User: The target is an MbcA/ParS/Xre antitoxin family protein: MTDLEILSSDVIALGNQLRAASLRALEIITVTDGELAEKLLQTFGNADFAASWLVLSQPHFNGKNPLEVLSGGQRDEVVNVLRRIQYGICA

The starting binder is a nanobody, numbered sequentially along its chain: QVQLQESGGGLVQPGGSLRLSCAASGDVAKIYRYGWYRQSPGKQRELVATIFKNGTTLHVYSVKGRFTISRENAKNAWYLQMNSLKPEDTGVYYCHARSRSGGDSWGQGTQVTVSS

Computed backbone of the complex, before any changes:
Amino acid sequence: MTDLEILSSDVIALGNQLRAASLRALEIITVTDGELAEKLLQTFGNADFAASWLVLSQPHFNGKNPLEVLSGGQRDEVVNVLRRIQYGICA
Amino acid sequence: QVQLQESGGGLVQPGGSLRLSCAASGDVAKIYRYGWYRQSPGKQRELVATIFKNGTTLHVYSVKGRFTISRENAKNAWYLQMNSLKPEDTGVYYCHARSRSGGDSWGQGTQVTVSS
Repeated sequence: MTDLEILSSDVIALGNQLRAASLRALEIITVTDGELAEKLLQTFGNADFAASWLVLSQPHFNGKNPLEVLSGGQRDEVVNVLRRIQYGICA
Repeated sequence: QVQLQESGGGLVQPGGSLRLSCAASGDVAKIYRYGWYRQSPGKQRELVATIFKNGTTLHVYSVKGRFTISRENAKNAWYLQMNSLKPEDTGVYYCHARSRSGGDSWGQGTQVTVSS
């Protein structure tokens, strides 16, 4: 195996772990804050896209991911960004 | 008040299938989230799958690809199709509904047993 092939395999495994953790976060939100989960799913169309958005760095949050913003207690900032995305308004 | 009644549980061999059904009656107009939870002996009740009134779904990772939640709008009923069942799927399955007013409603539970 080349060094690049080994690294590629490692990167794929880490990506799968991130995907699983992101879906777990969406499961927790669904149980604890069903209206936020509804808005996430409505905005992104399915669970995989909604979960991916939760863990990806976002310009709207100065490079933080939405999960960091939620864990910091700033739910309303996340809801406001989702509303802007849903209605085509970028800030 | 919302009353929920589940059906469709039973004993099945590993690799088999079951379909669970839930029917809601009473004050059903504000229900926006419909679901299935399960409880294995000695464990907490856990989410299995949920469907929102707008049709979007979430299945937990351990059942993704094997279980499918669906809903019939006209009947206030929703279903869990369970394929490729494993012994670890054994437990009591509860249907669940959440209203916009904040209330949760639960069925009485139906036993699912997956055993060779």

Advisor: Every structure and binding outcome here comes from prediction rather than measurement.

User: Tell me whether L58F affects how the binder binds the target.

Advisor: It seems to: predicted binding improves. In the binder's CDR2, Leu58 lies against the target's Leu26, Glu27 and Thr30. Phe58 gives up Thr30 but reaches Leu23 and Ala47, so the larger ring probably covers this hydrophobic patch better. Although binder Tyr61 loses a backbone hydrogen bond to target Glu27, this variant becomes the incumbent.

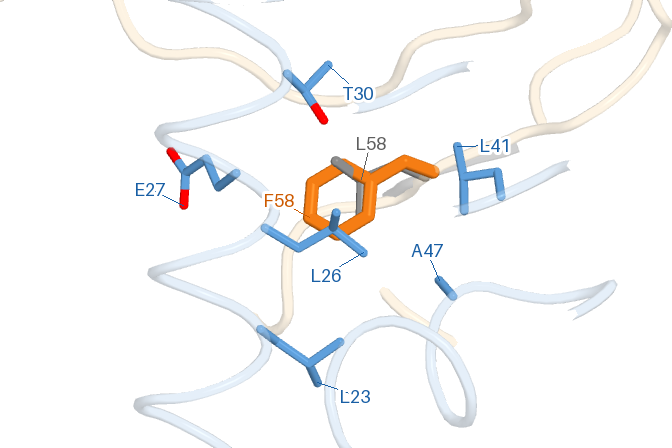
L58F beside target Leu23, Leu26, Glu27, Thr30 and Ala47, with the old side chain gray, the new one orange and the target's residues blue. Only one of the repeated predictions is pictured each time, with dashes for its possible hydrogen bonds; the discussion ignores those that don't recur across predictions.

User: Judge the Y32T/F52Q/T57A/F58L variant: does binding to the target drop?

Advisor: Yes, it drops steeply in the prediction, leaving no reliable pose. Three binder rings go at once: Tyr32 in CDR1, which rests on target Gly34 and Glu35; Phe52 in CDR2, which covers Gly34, Ala37, Glu38 and Leu41; and Phe58. Lost packing is a plausible cause, but no single swap can be blamed.

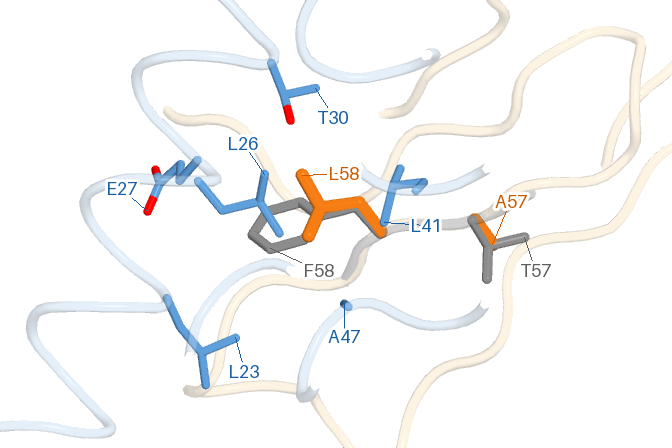
F58L and T57A overlaid on the incumbent's pose, near target Leu23, Leu26, Leu41 and Ala47.

User: Does N54F sacrifice binding strength?

Advisor: Yes, a great deal of predicted strength is lost. The binder's Asn54, in CDR2, only grazes target Glu38 and Gln42, whereas Phe54 presses against both and against Leu41. The added contact doesn't pay, perhaps because a nonpolar ring screens two polar side chains from water without offering hydrogen bonds.

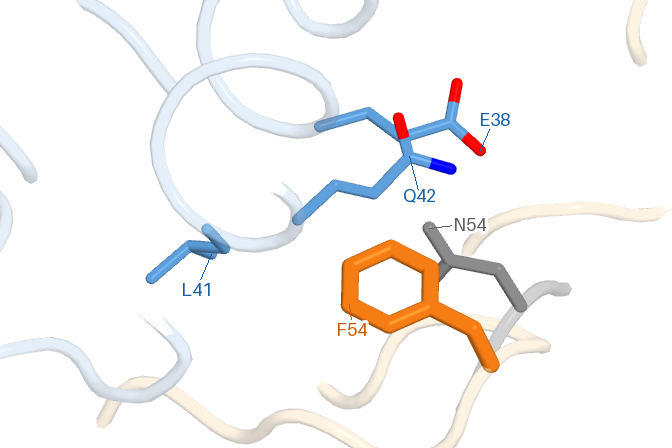
N54F beside target Glu38, Leu41 and Gln42.

User: Categorise F52M/T57W: affinity-enhancing, affinity-reducing, or affinity-neutral.

Advisor: Strongly affinity-reducing in the model, with no dependable placement of the binder. Flexible methionine may not replace Phe52's flat face against the target helix. Tryptophan also adds bulk at binder position 57, where threonine just brushes target Leu41 and Ala47. Either could be responsible.

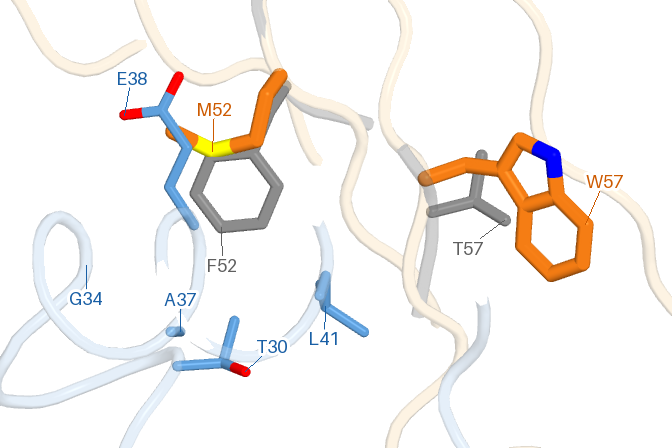
F52M and T57W overlaid on the incumbent's pose, near target Gly34, Ala37, Glu38 and Leu41.

User: In the computational model, does F52N/T57I tighten or loosen the complex with the target?

Advisor: It loosens the modelled complex greatly, and the pose is again uncertain. Small, polar asparagine seems a poor substitute for a ring lying over target Ala37 and Leu41, though the isoleucine may contribute too.

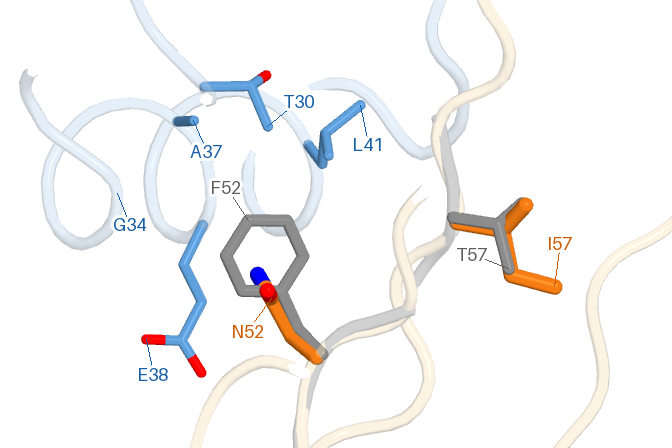
F52N and T57I overlaid on the incumbent's pose, near target Gly34, Ala37, Glu38 and Leu41.

User: Tell me whether N54H affects binding.

Advisor: It doesn't appear to in the prediction, so the incumbent stays. His54 sits more closely against target Glu38 and Gln42 than asparagine does, while binder Phe58 slips off target Ala47. Histidine can form hydrogen bonds, which may be why this ring is tolerated where phenylalanine isn't.

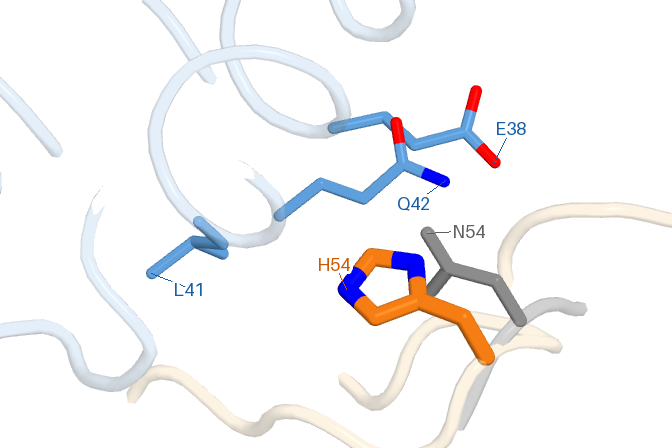
N54H beside target Glu38, Leu41 and Gln42.

User: Judge the T57L variant: does binding drop?

Advisor: Yes, predicted binding drops. Like threonine, the binder's Leu57 makes only glancing contact with target Leu41 and Ala47, so the contacts don't explain the loss.

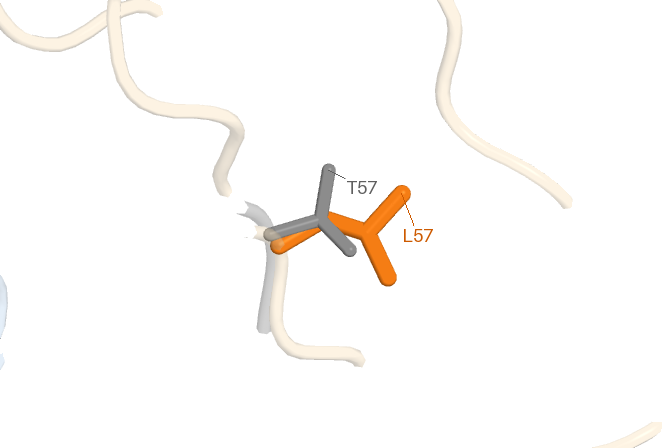
T57L, with no target residue close enough to be drawn.

User: Does Y32F/N54P/T57R/R100P sacrifice binding strength?

Advisor: Yes, predicted strength falls sharply, and no trustworthy pose emerges. In the incumbent, Tyr32 hydrogen-bonds to the backbone of target Glu35, and Arg100 in CDR3 forms a salt bridge with target Glu38. The replacements lack the hydroxyl and the charge, and two prolines could distort the loops. These effects can't be separated.

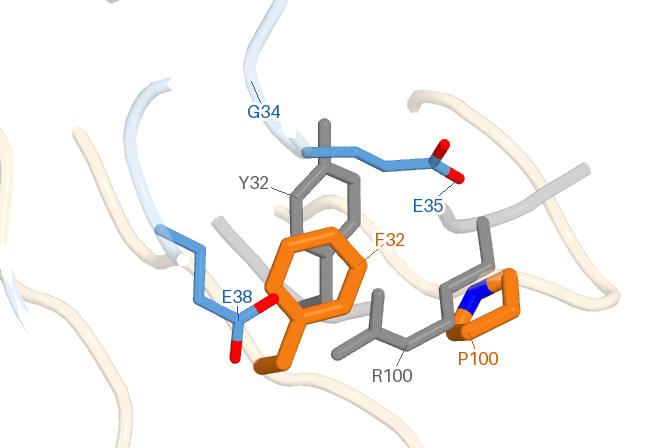
Y32F and R100P near target Gly34, Glu35 and Glu38.

User: Categorise the effect of K30S/T56L on affinity.

Advisor: Affinity-neutral, as predicted, and neither swap is kept. The binder's position 30, in CDR1, has no lasting target contact with either residue. In CDR2, Leu56 keeps threonine's contact with target Leu41 and adds Gln42, but binder Phe58 loses target Ala47.

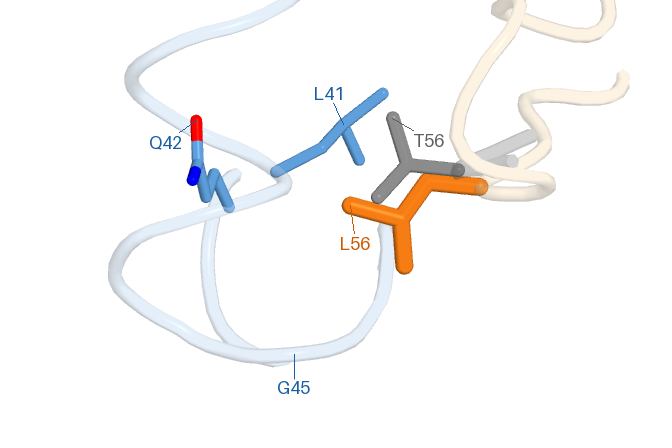
T56L beside target Leu41, Gln42 and Gly45.

User: Does Y32F/T50S tighten or loosen the modelled complex?

Advisor: It loosens it severely, and the binder has no settled pose. The swaps look mild: Tyr32 loses its hydroxyl, the likely partner of the target's Glu35 backbone, and Thr50, which leans on target Thr30 from CDR2, loses a methyl group. Which matters more is unresolved.

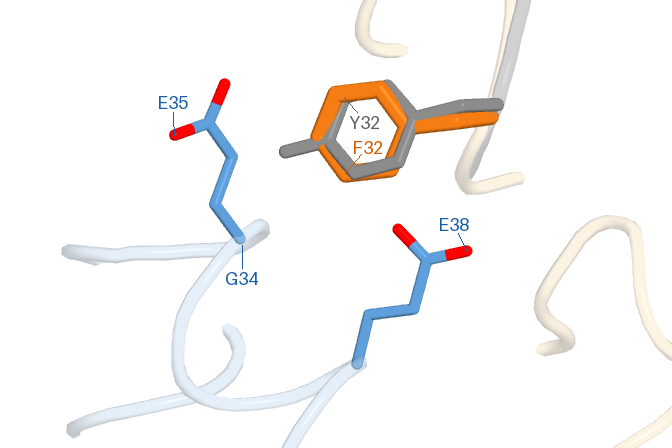
Y32F near target Gly34, Glu35 and Glu38.

User: Tell me whether T56S/R98Q affects binding.

Advisor: It seems to: computed binding improves, and this becomes the incumbent, still carrying Phe58. The binder's Ser56 keeps threonine's contact with target Leu41. In CDR3, Arg98 has no persistent target contact, and Gln98 only skims target Gly34. Such small shifts don't account for the gain, and neither swap can take the credit alone.

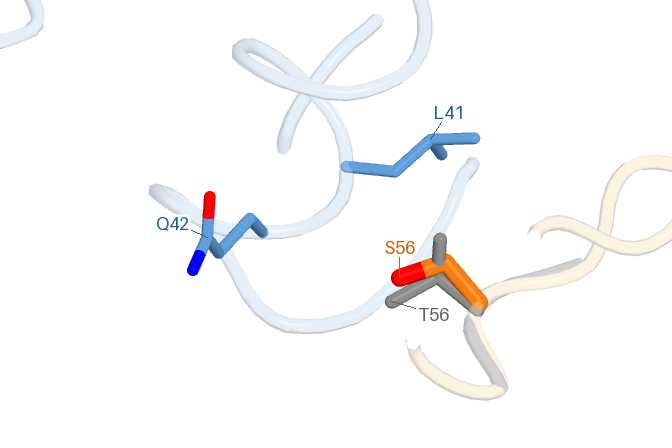
T56S beside target Leu41 and Gln42.

User: Judge the Y32L/N54S variant: does binding drop?

Advisor: Yes, it is predicted to drop. The binder's Ser54 gains a hydrogen bond to target Glu38. But where Tyr32 lies across Gly34, Glu35 and Glu38 and bonds to the Glu35 backbone, Leu32 holds no stable contact. Binder Arg100 also loses its salt bridge to Glu38, and these losses probably outweigh the new bond.

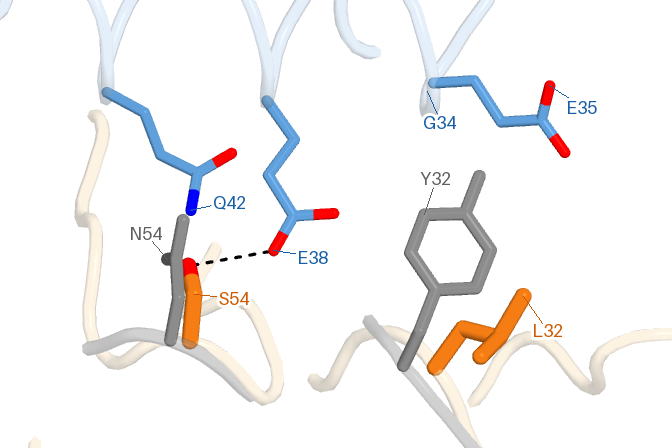
Y32L and N54S near target Gly34, Glu35, Glu38 and Gln42.

User: Does Y32L/T57V sacrifice binding strength?

Advisor: Yes, heavily, according to the model. The binder's Leu32 only brushes the target residues that tyrosine covers, and the Arg100 salt bridge to target Glu38 again disappears. Val57 stays as peripheral as threonine. This time there is no Ser54 hydrogen bond, which may explain the deeper fall.

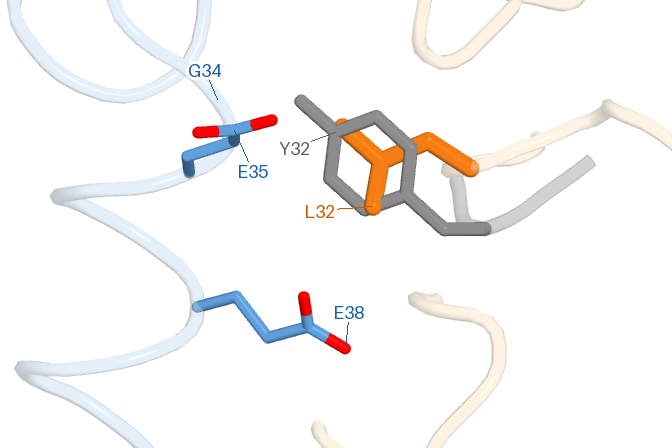
Y32L near target Gly34, Glu35 and Glu38.

User: Categorise the effect of T50I/F52Y/N54W/S56R on affinity.

Advisor: Strongly affinity-reducing by prediction, with no credible pose. All four swaps enlarge CDR2 side chains facing the target helices: 50 at Thr30, 52 and 56 at Leu41, and 54 at Glu38 and Gln42. Crowding is a reasonable guess, but the culprit isn't isolated.

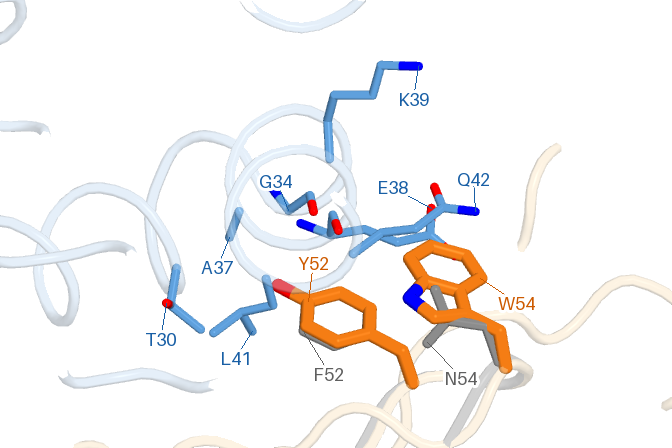
F52Y and N54W overlaid on the incumbent's pose, near target Gly34, Ala37, Glu38, Leu41 and Gln42.

User: Does N54S/T57V tighten or loosen the modelled complex?

Advisor: Neither; it is about unchanged, and the incumbent stays. The binder's Ser54 hydrogen-bonds to target Glu38, while Tyr32 loses its contact with that residue, possibly an even trade. Val57 remains at the margin. Since this pair is tolerated, Y32L looks like the costly part of Y32L/N54S and Y32L/T57V.

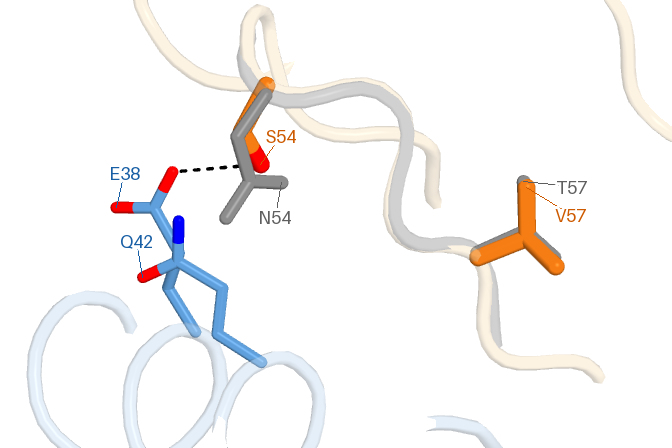
N54S and T57V, with target Glu38 and Gln42.

User: Tell me whether Y32L/K53S/N54S/T57V affects binding.

Advisor: It seems to: predicted binding improves, and all four swaps are kept. The binder's Leu32 lacks tyrosine's hydrogen bond but now sits against target Gly34, Glu35 and Glu38. Ser53 just reaches Glu38, where lysine had no regular contact. Ser54 bonds to Glu38 through both backbone and side chain and also meets Gln42, while Val57 stays peripheral. Binder Arg100 now pairs with both glutamates, although Arg33's hydrogen bond and Thr50's packing at target Thr30 are lost.

K53S may let the loops settle closer to the helix, but no variant differs from another by that swap alone, so the gain belongs to the combination.

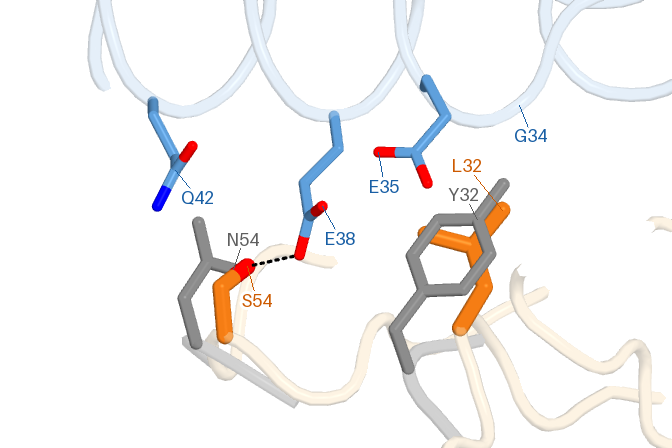
Y32L and N54S near target Gly34, Glu35, Glu38 and Gln42.

User: Which design is best overall?

Advisor: That last variant, which carries Y32L/K53S/N54S/T56S/T57V/L58F/R98Q. It has a confidently modelled interface and is predicted to bind far better than the start: QVQLQESGGGLVQPGGSLRLSCAASGDVAKILRYGWYRQSPGKQRELVATIFSSGSVFHVYSVKGRFTISRENAKNAWYLQMNSLKPEDTGVYYCHAQSRSGGDSWGQGTQVTVSS

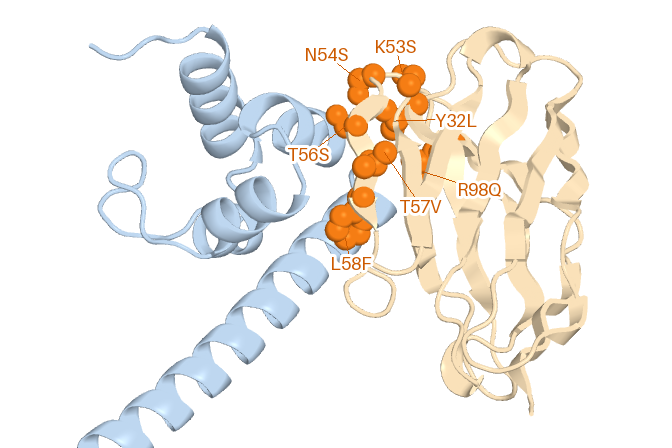
The final complex, with the target pale blue, the binder pale orange and side chains that differ from the start as orange spheres.

User: What does this target want from a binder?

Advisor: The predictions favor aromatic rings on its hydrophobic helical surface: binder Phe58 near target Leu26 and Ala47, and Phe52 over Gly34, Ala37 and Leu41. Every variant replacing Phe52 fares badly, though each has other swaps too.

The target's acidic residues appear to want polar or positive partners. Binder Ser54 hydrogen-bonds to Glu38, Arg100 pairs with Glu35 and Glu38, and framework Lys64 pairs with Asp48, despite lying near the target's like-charged Arg19. Small serines at binder positions 53 and 56 suit the best combination. Position 32 favors tyrosine, with leucine succeeding only alongside the serines at 53 and 54 and valine at 57.

The predictions argue against phenylalanine at 54, leucine at 57, enlarging several CDR2 side chains together, and changes that cost Arg100 its salt bridge.